The target is a sensor protein from Escherichia coli. The site is an exposed strand and its flanking helices, where a 74-residue minibinder pairs its first strand with the target's.

Target sequence: MLRQLSYSASHDALTHLANRASFEKQLRILLQTVNSTHQRHALVFIDLDRFKAVNDSAGHAAGDALLRELASLMLSMLRSSDVLARLGGDEFGLLLPDCNVESARFIATRIIQCRE

Starting binder: MSSSRRRRRLRISVLVLLLYDDDDDDDDVIPVEVELYPLDEDGEIVVVSGRRRVTRDELIRRGMSFDSPAALLR

A model of the two together, with the target as the first chain:
Amino acid sequence: MLRQLSYSASHDALTHLANRASFEKQLRILLQTVNSTHQRHALVFIDLDRFKAVNDSAGHAAGDALLRELASLMLSMLRSSDVLARLGGDEFGLLLPDCNVESARFIATRIIQCRE
Amino acid sequence: MSSSRRRRRLRISVLVLLLYDDDDDDDDVIPVEVELYPLDEDGEIVVVSGRRRVTRDELIRRGMSFDSPAALLR
Repeated sequence: MLRQLSYSASHDALTHLANRASFEKQLRILLQTVNSTHQRHALVFIDLDRFKAVNDSAGHAAGDALLRELASLMLSMLRSSDVLARLGGDEFGLLLPDCNVESARFIATRIIQCRE
Repeated sequence: MSSSRRRRRLRISVLVLLLYDDDDDDDDVIPVEVELYPLDEDGEIVVVSGRRRVTRDELIRRGMSFDSPAALLR
């Protein structure tokens, strides 16, 4: 019981990614280090434009499958220190500790180009 | 042999905030470099960047309303 409730409180039921609450907690921790380490961190927000149109035209099962596929694909790009979360129905968040502009840009463009 | 076809039913929009330290001693406000990745008329990714200062609340809530690239560069 307690372990199930703790997992559900921190993870998205559809994708099993971190949920919004967990993302915000980890972001607060990351923000504590910005001034002390002189390292750059990247915070990435990802929106699926027209996701409602996918659900409307192909059904909610297809929309759910798309979210799972995108979650799996984005996870495959990440280090163990990175955090990927589903923040809402069609929104994802990504924390990249100690990440320079070149690395953040590489990940961002790969995400944009994975429109399957 | 034709080039690969591109479907435009789903767009993925990405916003990157690069968090860094500056010499400002206001701890409630954090400098960020913002990058957007719009597509041009030919469908190629264009990087648009700018610099902002944001509050911790804006970051945590994902409460920064980035309605357009121009707003991010102000």

All structures and binding changes here come from a model's predictions, not from measurement. Each candidate is made from, and compared with, the best design so far, called the template. Swaps are always in the binder.

Q: What does R8N/Y37F/L59F do?

A: It is predicted to diminish binding. Tyr37, on the second strand, lay against target Arg105, Ala108 and Ile112, and helical Leu59 against target Leu31 and Leu43. The candidate cannot be placed reliably, so contacts offer no explanation.

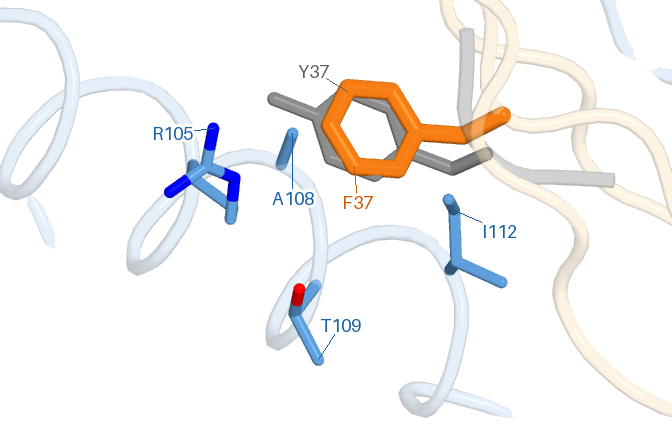
Y37F near target Arg105, Ala108 and Ile112, with the old side chain gray, the new orange and target residues blue. Here and below, any dashes link polar atoms that lie close in one sampled model; some don't hold up in repeat predictions, and the text doesn't count them.

Q: How does R9T/L15A/V16I/E33W fare?

A: It is a poorer predicted binder. On the first strand, Ala15 keeps its backbone bond to target Phe45 but is too short to retain the packing. Trp33 forfeits a salt bridge to target Arg40. These losses may outweigh Ile16's added reach to target Ala104, Arg105 and Ala108.

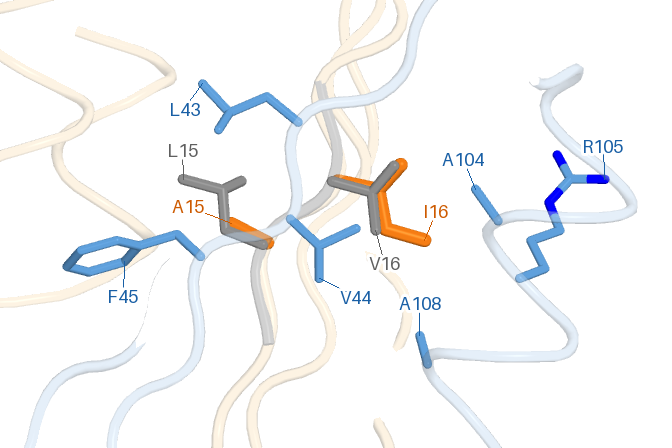
V16I and L15A among target Val44, Phe45, Ala104 and Ala108.

Q: What about L17G/L19F/Y20F/R61K?

A: The calculation disfavors it, and finds no dependable pose. Leu17 and Leu19 paired with target Leu43 and His41. Glycine removes a side chain and loosens a strand, a plausible but unisolated cause.

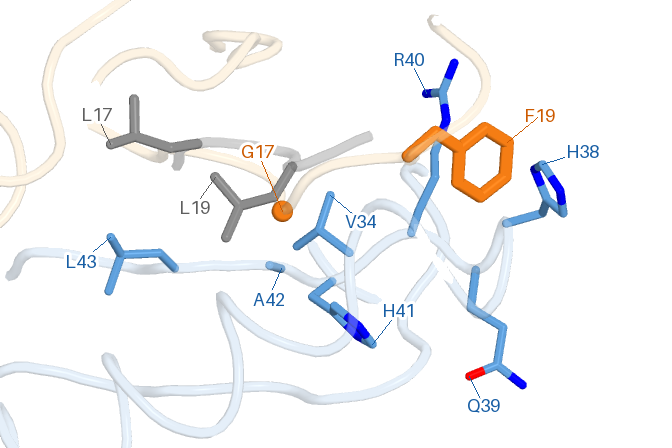
L19F and L17G, laid onto the template's pose, near target His41 and Leu43.

Q: What follows from L59F/M64Q?

A: Predicted affinity falls, again with the placement uncertain. Met64 only grazed target Phe45, whereas Leu59 nestled against two target leucines. L59F recurs from the first candidate, suggesting that a ring fits poorly there.

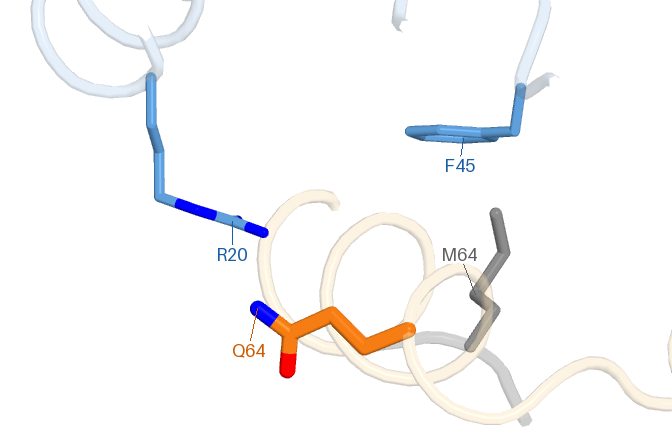
M64Q, laid onto the template's pose, near target Arg20 and Phe45.

Q: How does S13A/L19M/I45W compare?

A: It is predicted to bind far worse. Alanine lacks the hydroxyl that Ser13 offered target Asp49, and tryptophan may crowd the third-strand spot where Ile45 met target Thr109, Ile112 and Gln113. Without a trustworthy pose, both ideas are conjecture.

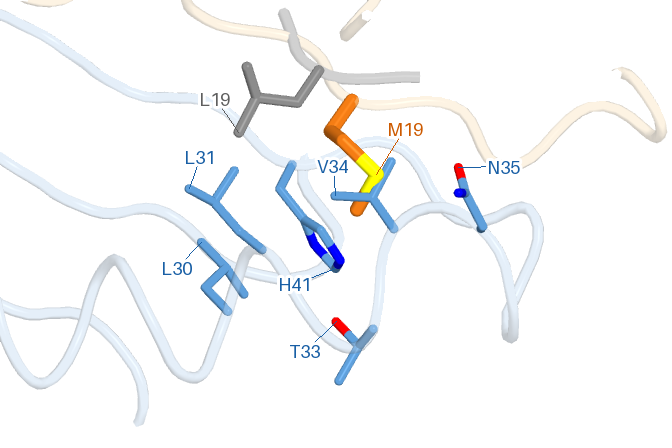
L19M, laid onto the template's pose, near target Leu31, Val34 and His41.

Q: What comes of L18H/D21P/Y37F?

A: It is predicted to boost binding and becomes the template. Loop residue 21 trades Asp's contacts with target Asn35 and His38 for proline packing against His38 and Gln39, while binder Asp22 picks up Asn35. Proline may steady this loop. His18 keeps target Val101 but loses Ala42, and Phe37 keeps tyrosine's partners. No single swap can be credited.

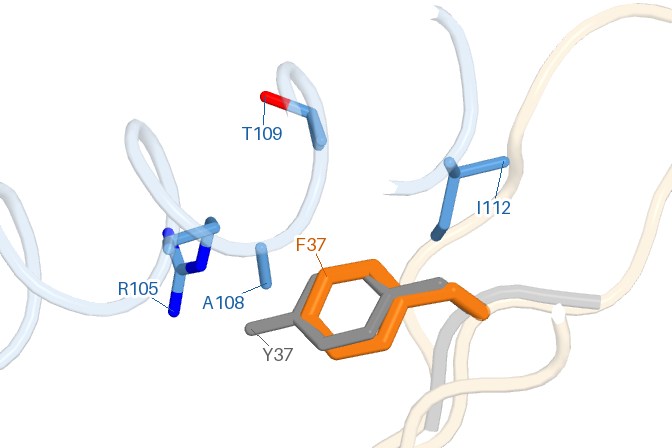
Y37F beside target Arg105, Ala108, Thr109 and Ile112.

Q: What happens with R8N/Y20E/P38R/R62F?

A: Predicted affinity rises, and all four swaps carry forward. Loop residue Arg8 sat near the like-charged target Arg50, so Asn8 may relieve repulsion; it bonds to the backbone of target Ile112. Glu20 hydrogen-bonds to target His38. Helical Phe62 keeps target Phe45 but gives up salt bridges to Asp47 and Glu91. The pose also shifts, moving the strand pairing by two residues and blurring each swap's role.

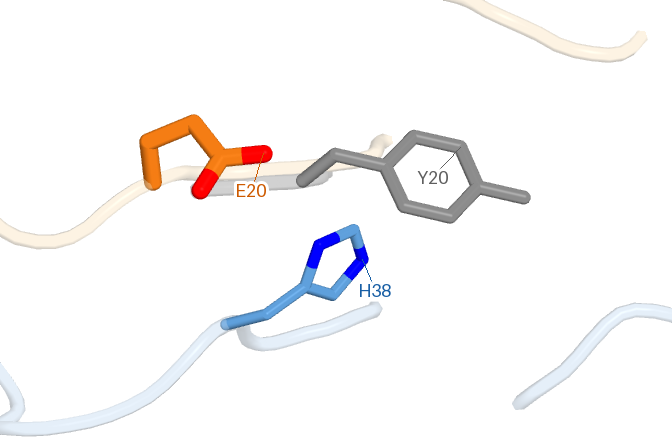
Y20E near target His38, with the old binder laid onto the new pose.

Q: Where does V16N/H18L/M64Y lead?

A: It is a much poorer predicted binder. Asn16 hydrogen-bonds to target Arg40 and nearby backbone, and Tyr64 to target Glu24, but residues 18 and 20 lose their bonds to target His38. Burying a polar amide in valine's place beside target Val101 may cost more than its bonds repay.

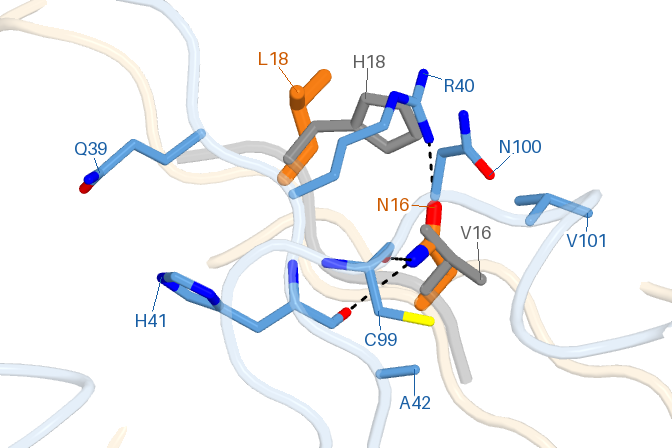
V16N and H18L among target Arg40, His41, Cys99 and Val101.

Q: What is the effect of L19T/F37Y?

A: The pair is disfavored by the calculation. Thr19 adds a bond to target Gln39's backbone but loses leucine's packing against His41. Tyr37 leaves target Arg105 and Ala108 for Val101. Either loss of packing could be responsible.

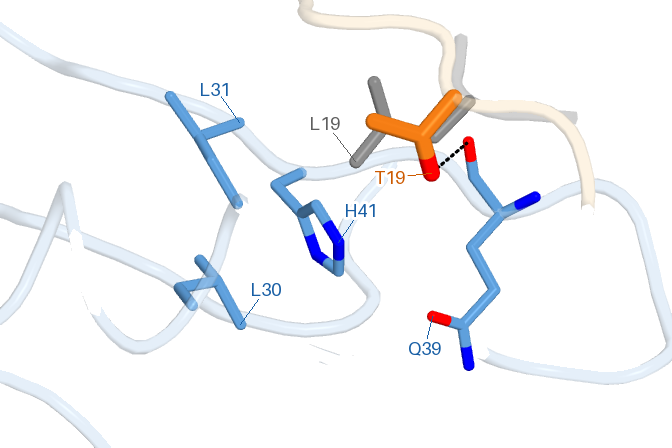
L19T near target Leu31, Gln39 and His41.

Q: How does L10Y/L15I/L17P/P21S turn out?

A: Predicted affinity falls sharply. Pro17 has no backbone NH, and its strand bond to target His41 disappears. Tyr10 loses target Leu70 and Ile111, and Ser21 loses target Ser36 and Thr37, while Ile15 keeps leucine's contacts. Disrupted strand pairing is a likely contributor.

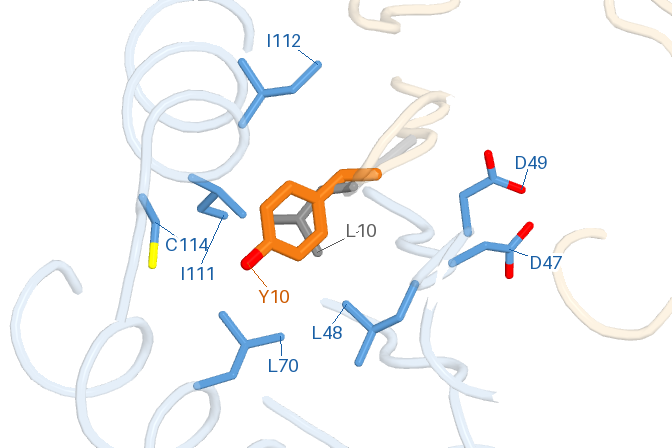
L10Y among target Leu48, Leu70, Ile111 and Ile112.

Q: And L19N/R38F?

A: This candidate is predicted to bind much worse. Asn19 turns to target Val34, abandoning both the pairing with Gln39 and the packing against His41. Residue 38 merely brushes target Ile112 either way, so suspicion falls on losing Leu19.

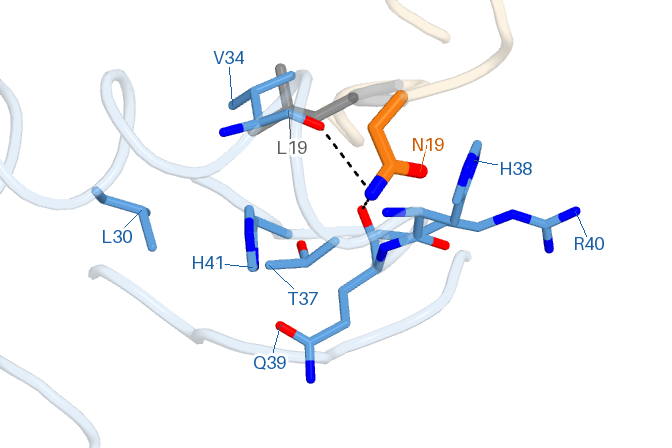
L19N near target Val34, Gln39 and His41.

Q: What does E33A/E35D/F66N bring?

A: It is predicted to diminish binding greatly. On the second strand, Glu35 formed a salt bridge with target Arg105 that the shorter Asp35 does not make. Residue 33 had little contact to lose. Loop residue Asn66 gains a bond to target Arg20, apparently too little compensation.

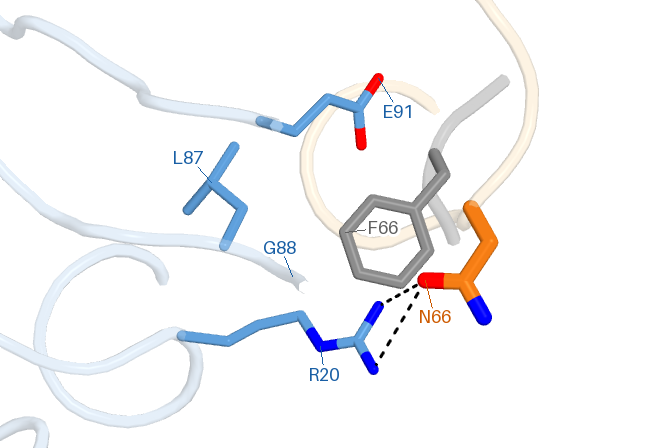
F66N near target Arg20, Leu87 and Glu91.

Q: How is P21N/I45M judged?

A: The calculation strongly disfavors it. Asn21 adds a backbone bond to target Thr37, but flexible Met45 only grazes target Thr109, losing Ile112 and Gln113. Lost helix packing or a looser loop could explain the drop.

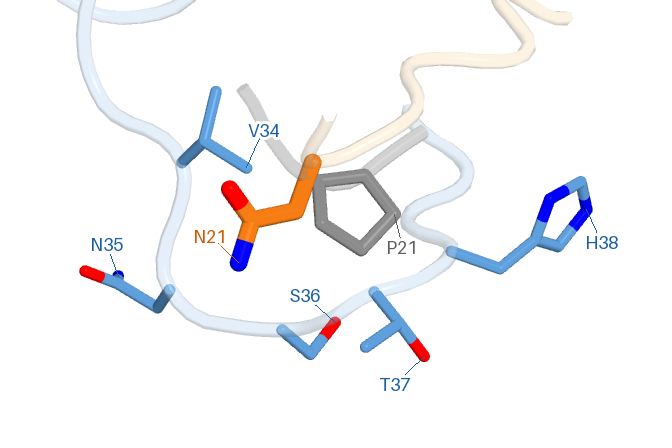
P21N beside target Val34, Ser36 and Thr37.

Q: What results from I30V/R38N/I45V?

A: Predicted binding is essentially unchanged, and the template stays. Residues 30 and 38 hardly engaged the target. Val45, branched like isoleucine, retains only target Gln113, yet seems tolerated. The pose also shifts, which may offset that loss.

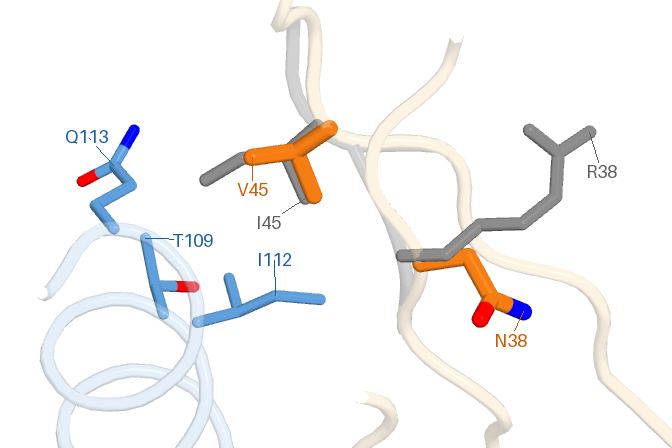
I45V and R38N near target Thr109, Ile112 and Gln113.

Q: What does H18L/G50A do?

A: It is a better predicted binder and becomes the template. Residue 18 leaves target His38 and Arg40 for Val101, a hydrophobic partner suited to leucine, as the strand returns to its starting register. Ala50 makes no lasting target contact but may stabilize the third strand. H18L also appeared in a losing candidate, so its effect may depend on the accompanying swaps.

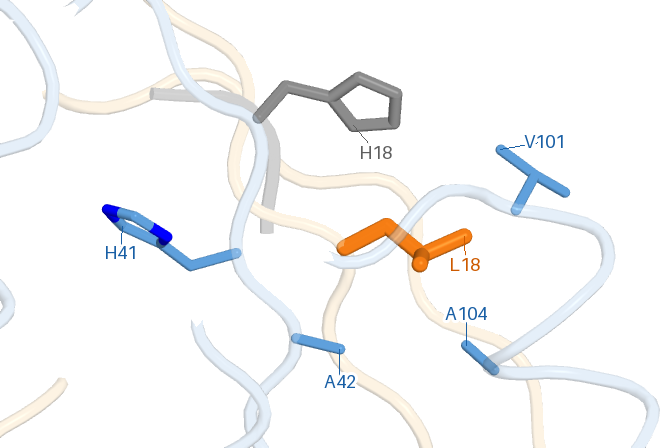
H18L near target Ala42, Val101 and Ala104, with the old binder laid onto the new pose.

Q: How does L10P/L59F/I60L perform?

A: Predicted affinity falls steeply. Pro10 exchanges target Leu48 for Val54, and binder Val14 and Phe37 both lose target Ile112. Leu60 keeps isoleucine's partners, while Phe59 adds target Leu27 and Leu43. Despite that extra contact, every candidate carrying L59F is disfavored, though it is never tested alone.

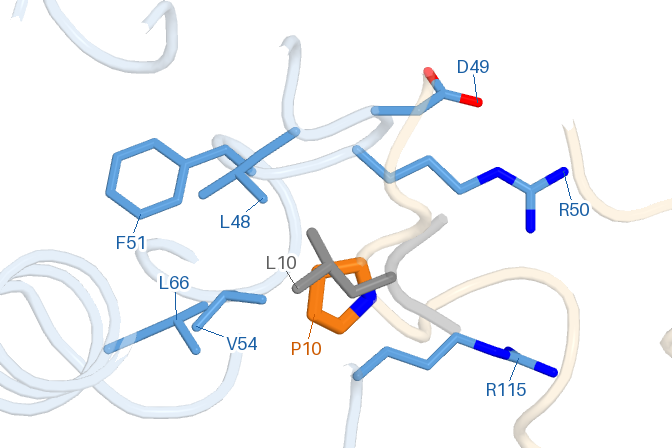
L10P among target Leu48, Val54 and Leu66.

The best design overall is the H18L/G50A candidate, predicted to bind far better than the start. It carries R8N/Y20E/D21P/Y37F/P38R/G50A/R62F, with Leu18 restored.

Final binder: MSSSRRRNRLRISVLVLLLEPDDDDDDDVIPVEVELFRLDEDGEIVVVSARRRVTRDELIRFGMSFDSPAALLR

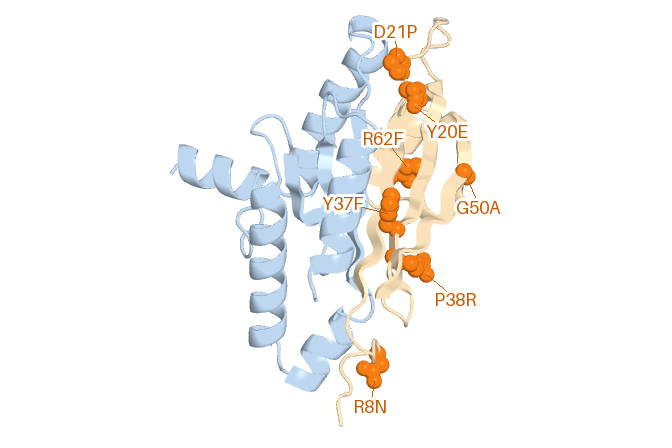
The final complex, target pale blue and binder pale orange, with side chains that differ from the start as orange spheres.

Q: What does this target want from a binder?

A: The predictions favor an unbroken strand in which binder residues 11, 13, 15, 17 and 19 pair with target Asp49, Asp47, Phe45, Leu43 and His41. Aliphatic side chains at 10, 12 and 14 through 19 suit the largely hydrophobic surface there. Every candidate replacing Leu19 is disfavored.

Around this strand, they favor binder Phe37 and a branched residue at 45 against the target helix bearing Ile112, Leu59 and Ile60 against target Leu31, and Phe62 against target Phe45. Glutamates at binder positions 20, 33 and 35 complement target Arg40 and Arg105, and Pro21 suits the loop.

The predictions discourage glycine or proline within the pairing strand, polar replacements for its hydrophobic residues, shortening Glu35, and bulky rings at 10, 45 or 59. Because swaps always came in groups, these preferences remain inferences.